The target is the CRP/FNR family transcriptional regulator (anaerobic regulatory protein) from Bacillales.

Target sequence: MTALSARRFVDYFQPEQLKRLSSLMTPKRVQSGTNLFQDKEQADYLYFIHEGIVKIFNNTESGEEIALSLKYAGDMVGDPCTLSPPFQWSNAVTLTDALLGVIRKEELEALMLRHPDLALRFIQWLSVNQRILETKVRDLLVYGKTGALASTLIRLCNTCGRETEEGILIPTRLTNQDLANFIGATRESVNRMLSRMKRENILSMRSGRLIIHDLNRLREFCHCDGRCPGNVCVL

Starting minibinder sequence: SRRRRRRELFAEAFYYMMLAKPKGKLDKKHNKEIKKLMKALEEISKDDDEEDKENAKYFMRFLKKYLDQQ

Modelled complex:
Amino acid sequence: MTALSARRFVDYFQPEQLKRLSSLMTPKRVQSGTNLFQDKEQADYLYFIHEGIVKIFNNTESGEEIALSLKYAGDMVGDPCTLSPPFQWSNAVTLTDALLGVIRKEELEALMLRHPDLALRFIQWLSVNQRILETKVRDLLVYGKTGALASTLIRLCNTCGRETEEGILIPTRLTNQDLANFIGATRESVNRMLSRMKRENILSMRSGRLIIHDLNRLREFCHCDGRCPGNVCVL
Amino acid sequence: SRRRRRRELFAEAFYYMMLAKPKGKLDKKHNKEIKKLMKALEEISKDDDEEDKENAKYFMRFLKKYLDQQ
């Protein structure tokens, strides 16, 4: 297996539908660390990622980060329809330099009204995203912190993993704090869990990137039998 | 208008980028339209607007990559 490939937003649409979507896009180049939107902002836009990585997250009232997902080239960020209240419910920040296709929500809504087949593809995409989120919640409630970490690493492998001679390379640079934010743990707790996994040769670190050597051992921490629907066990 | 024409050209470039994402390649049937698009983008790449120029250069590199792979 040369590269693990999760389904992206683009994979839900036919070429004709992609052409209609592209006609609404305005290019926007942004640097790493750019906020695309923040919680409670007016939700007027969607952002298609042509290049780059975007983190979706929230903060608790005490200021701790809750990381919700990572979005890669080929994904869409934002709500396709106006909701009530019409504000953002999360934050989106670029982790890399990015090239985005910016879509006005009003124009997308008009397009979907003219083309109900397009709207159905959006519904399908959103339904899968909901299922992904539900399984991530299960992970957090059921597996304990070590199992939740293992599940997050498996999801990263499925989302962006690249097969190499040494194992599955996770090309996204993620700190122990980043991983902690995905599972509601402390950085120190993640450090201890990763150190154990390194000692057991389950994974290693190369140039700030994780390489997974033993995916089956990770599955044991979270009782995963490898039978998850392929489009759901992603981050 | 000049601004509308640029938006349409960038939209066409986005289409090919989206179409290529799943497999990292484009069907040869698009070559004629892509060459036309690249000529139009080249004119923009020589313009005064820094953002449009940067975007045009990026799209040209992307499209050239796929033409060269054929």

All structures and binding outcomes described here are computational predictions, not measurements.

## Trial 1: F14Y

F14Y adds a hydroxyl to Phe14 in binder helix 1, which lies against target Met25, Thr26, Pro27, His50 and Gly101. Predicted binding is reduced, so the starting design remains the reference, the best design so far. Tyr14 hydrogen-bonds to the backbone of target Leu100 but loses Thr26 and Gly101, suggesting that the longer side chain fits less well.

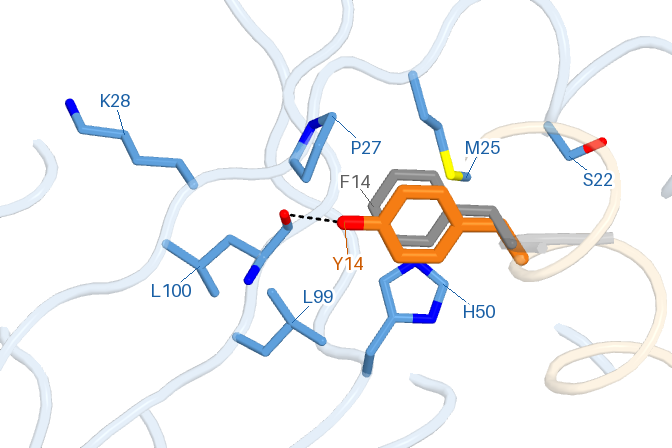
F14Y beside target Met25, Pro27, His50 and Leu100, with the old side chain gray, the new one orange and target residues blue. Only one of the repeated predictions is pictured each time, with dashes for its possible hydrogen bonds; the description keeps to bonds found in a majority of the models.

## Trial 2: P22A

P22A replaces a helix 1 proline that only grazes target Val10 and Asp11. Predicted affinity is higher, and the variant becomes the reference. Ala22 rests against target Val10, and removing proline may also steady the helix.

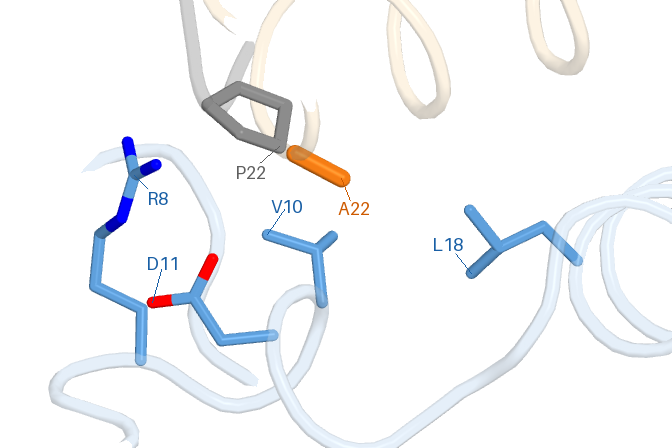
P22A near target Val10 and Asp11.

## Trial 3: A11V and E51K

Binder Ala11, in helix 1, touches target Ser23 and hydrogen-bonds through its backbone to Ser22, while binder Glu51, in helix 3, brushes target Pro27 and Lys28. With A11V and E51K together, predicted binding is greatly reduced, and both are discarded. Val11 touches both serines without the hydrogen bond, and Lys51 has no lasting contact. Branched valine may crowd the serines, or target Arg29 may repel the lysine, but the effects cannot be separated.

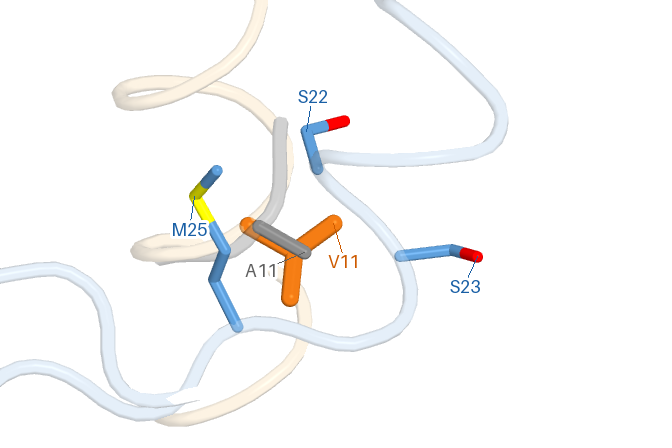
A11V beside target Ser22, Ser23 and Met25.

## Trial 4: F14Q

F14Q puts a flexible amide in place of the binder ring that covers target Met25 to Pro27, His50 and Gly101. The variant is predicted to bind more tightly and becomes the reference. Gln14 stays against target Met25, Pro27 and His50, adding hydrogen bonds to the Met25 backbone and to His50. These bonds probably outweigh the lost aromatic packing.

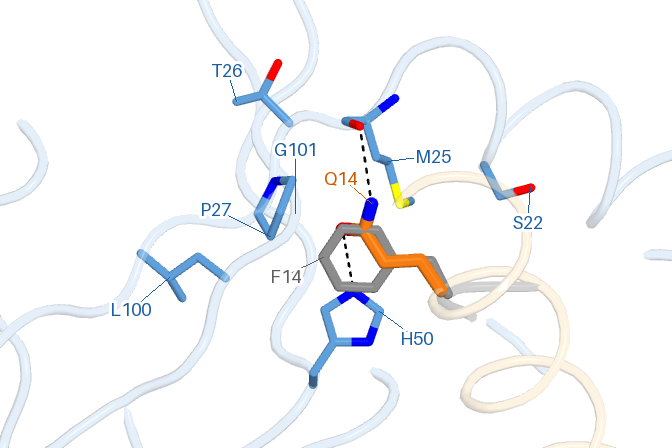
F14Q among target Met25, Pro27 and His50.

## Trial 5: Q14H

Q14H exchanges that glutamine, bonded to target Met25 and His50, for histidine. Predicted affinity is lower, so Gln14 stays. His14 keeps the bond to target His50 but not the one to the Met25 backbone, and binder Tyr58 loses target Glu51. The rigid ring may be unable to satisfy both of glutamine's partners.

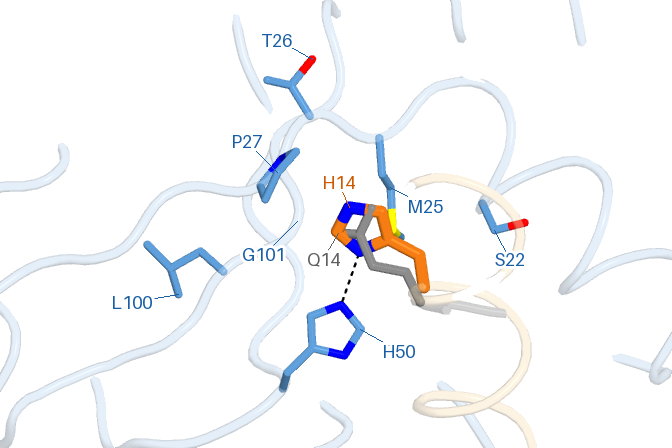
Q14H among target Ser22, Met25, Pro27 and His50.

## Trial 6: K21I

K21I alters helix 1 Lys21, which touches target His50, Ala73 and Gly74 and hydrogen-bonds to Arg8 and the His50 backbone. Predicted binding is essentially unchanged, and the reference stands. Ile21 loses the His50 bond but keeps the packing and its own backbone's bond to Arg8, so the lysine's amino group appears dispensable.

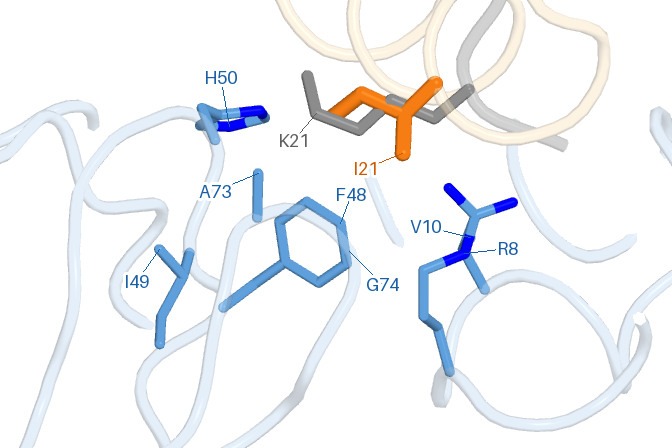
K21I near target Arg8, His50, Ala73 and Gly74.

## Trial 7: M17E and M18L

M17E and M18L change neighbors in helix 1. Met17 contacts target His50 and Leu99, and Met18 sits among target Val10, Leu18, Met25 and Phe48. Predicted affinity is much lower, and neither replacement is kept. The variant cannot be placed reliably on the target, leaving its contacts unknown. A charge beside hydrophobic surface at position 17, or a poorly fitting branch at 18, could be responsible.

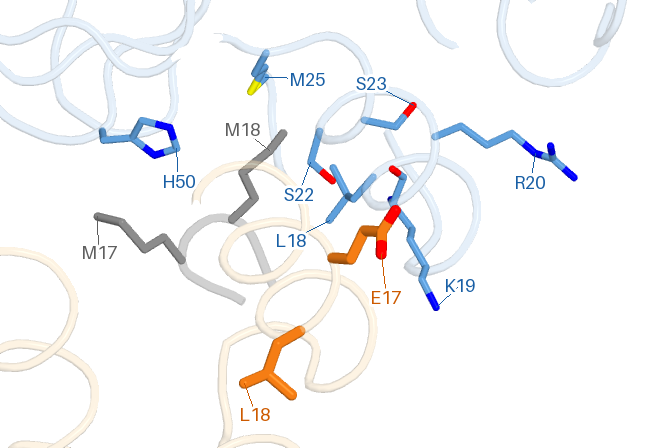
M17E and M18L laid onto the reference pose, near target Leu18, Met25 and His50.

## Trial 8: E51I

E51I puts a hydrophobic side chain in place of binder Glu51, which skims target Pro27 and Lys28. Predicted affinity is about the same, and glutamate is retained. Ile51 finds no stable partner, suggesting that the position contributes little in this reference.

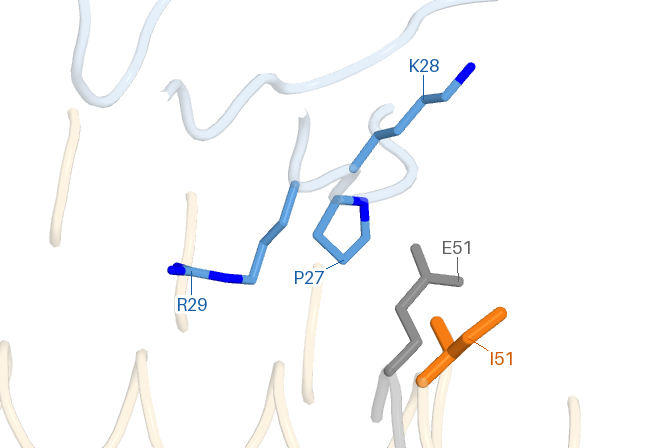
E51I near target Pro27, Lys28 and Arg29.

## Trial 9: A11K and F62L

A11K replaces the binder alanine whose backbone bonds to target Ser22, and F62L replaces a helix 3 phenylalanine with no persistent target contact. Predicted binding is improved, and both enter the reference. Lys11 touches target Ser23 and hydrogen-bonds to its backbone, while Leu62 meets target Glu51. The binder's own Glu51 gains a salt bridge to target Arg29, and binder Lys21 leaves target His50 for Val10, close to the like-charged Arg8. Helix 3 may be better seated, but neither replacement can be credited alone.

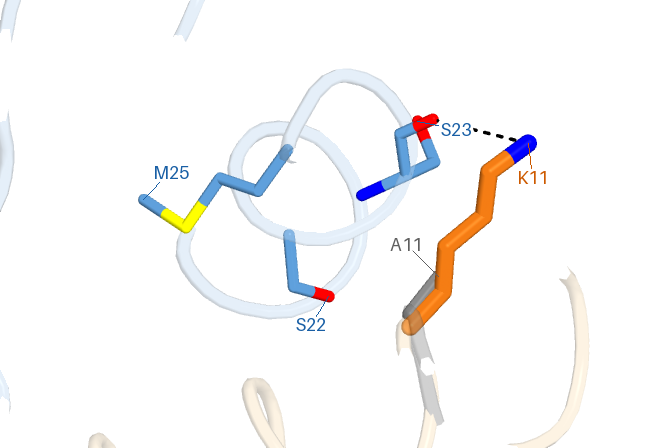
A11K beside target Ser22, Ser23 and Met25.

## Trial 10: E51D

E51D shortens the binder glutamate now paired with target Arg29. Predicted binding is effectively unchanged, and the reference stays. Asp51 preserves the salt bridge and adds a hydrogen bond from its backbone to Arg29, so either acid seems to reach.

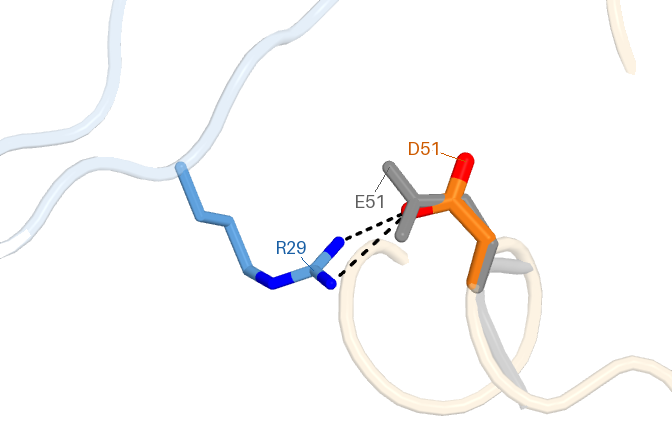
E51D beside target Arg29.

## Trial 11: S1G

S1G changes the binder's N-terminal loop residue, which has no regular contact with the target. Predicted affinity is similar, and serine is kept. Gly1 is equally uninvolved, which probably explains the result.

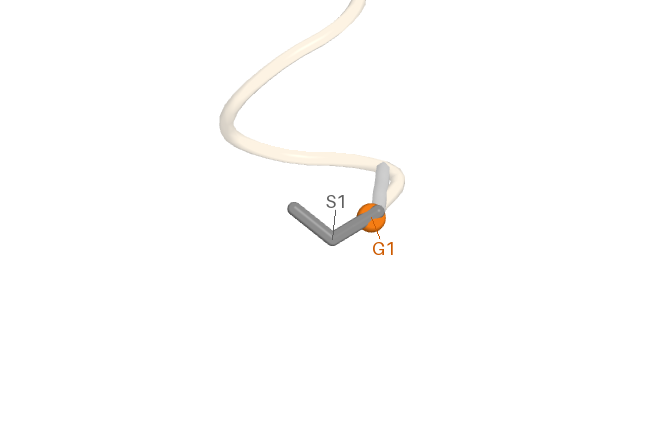
S1G, with no target residue close enough to draw.

## Trial 12: M18A

M18A truncates the binder methionine lying among target Val10, Leu18, Met25 and Phe48. Predicted binding is about unchanged, and the reference keeps Met18. Ala18 touches only Phe48, and binder Lys21 is no longer close to target Arg8. The contacts do not clearly explain why the lost packing costs so little. This tolerance casts suspicion on M17E in trial 7, although leucine could misfit where alanine does not.

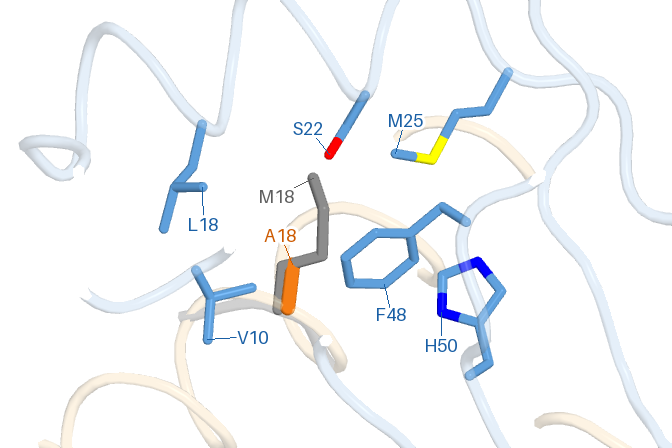
M18A among target Val10, Leu18, Met25 and Phe48.

## Trial 13: Y58V

Y58V shrinks helix 3 Tyr58, which lies against target Arg29, Glu51 and Leu99 and hydrogen-bonds to that glutamate. Predicted affinity holds roughly level, and tyrosine stays. Val58 loses target Glu51 but still touches Arg29 and Leu99, which may be sufficient.

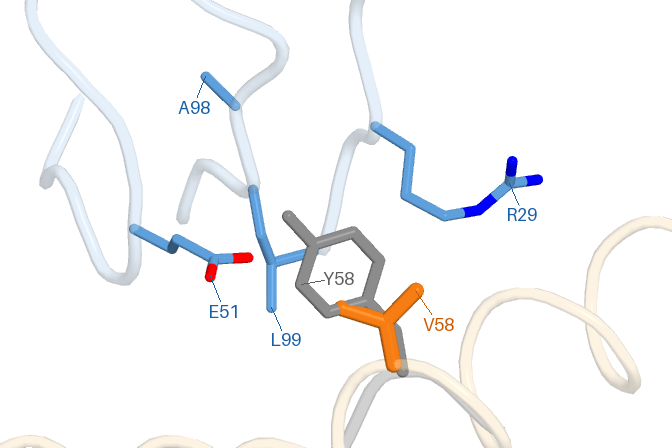
Y58V near target Arg29, Glu51 and Leu99.

## Trial 14: Q69A

Q69A trims a glutamine at the end of helix 3 that has no sustained target contact. Predicted binding is practically unchanged, and the replacement is not adopted. Ala69 also lacks a partner, as expected outside the interface.

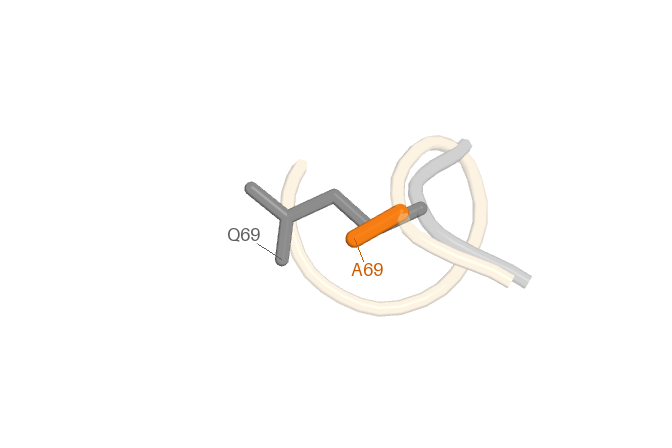
Q69A, with no target residue close enough to draw.

## Trial 15: K11S

K11S replaces the binder lysine that touches target Ser23 and bonds to its backbone. The variant is predicted to bind about as tightly, leaving the reference in place. Ser11 hydrogen-bonds to the backbones of target Ser22 and Ser23, suggesting that lysine's charge and length are not required.

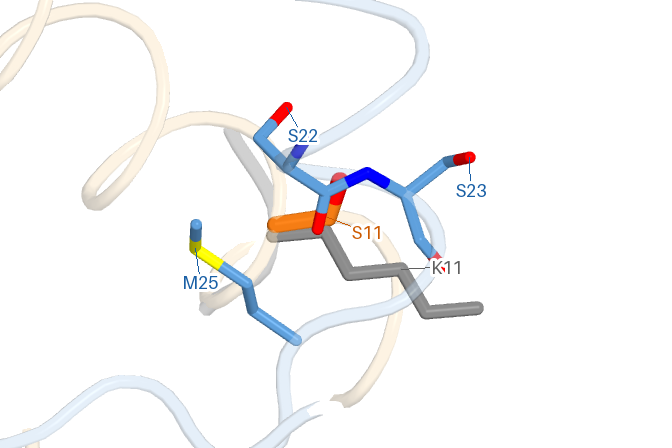
K11S beside target Ser22, Ser23 and Met25.

## Final design

The best design is the reference from trial 9, carrying A11K, F14Q, P22A and F62L. Its predicted affinity is much higher than that of the starting design, and its interface is modelled with confidence.

Final sequence: SRRRRRRELFKEAQYYMMLAKAKGKLDKKHNKEIKKLMKALEEISKDDDEEDKENAKYFMRLLKKYLDQQ

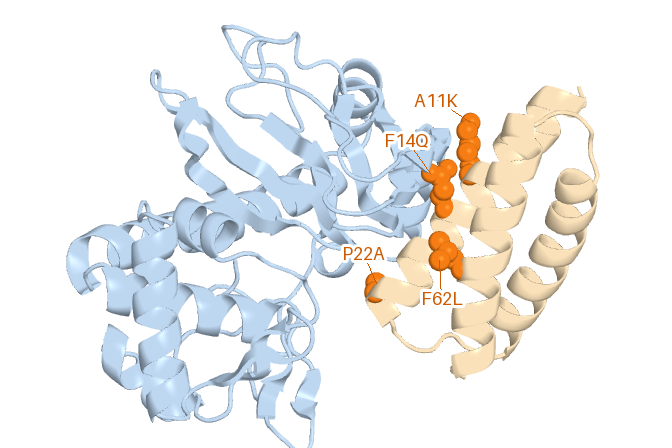
The final complex, with the target pale blue, the binder pale orange and side chains that differ from the start as orange spheres.

## What the predictions favor

Binder helix 1 carries much of the interface. At position 14, the predictions favor glutamine, which bridges the target's Met25 backbone and His50, over phenylalanine, tyrosine or histidine. At position 22, beside target Val10, they favor alanine over proline. Lysine and serine serve equally at position 11, both bonding to target backbone. Binder Phe10, Tyr15, Met17 and Leu19 supply further packing, though none is tested alone.

Helix 3 adds nonpolar contact with target Pro27 and Leu99 through positions 58 and 59, and an acid of either length at position 51 pairs with target Arg29. Binder Leu62 is supported only in combination with Lys11. Some contacts appear optional, since K21I, M18A and Y58V are each tolerated.

Besides the rings tried at position 14, the predictions argue most strongly against A11V with E51K and M17E with M18L. Each pair combines a newly branched side chain at the interface with a change of charge, and either feature may be the one to avoid.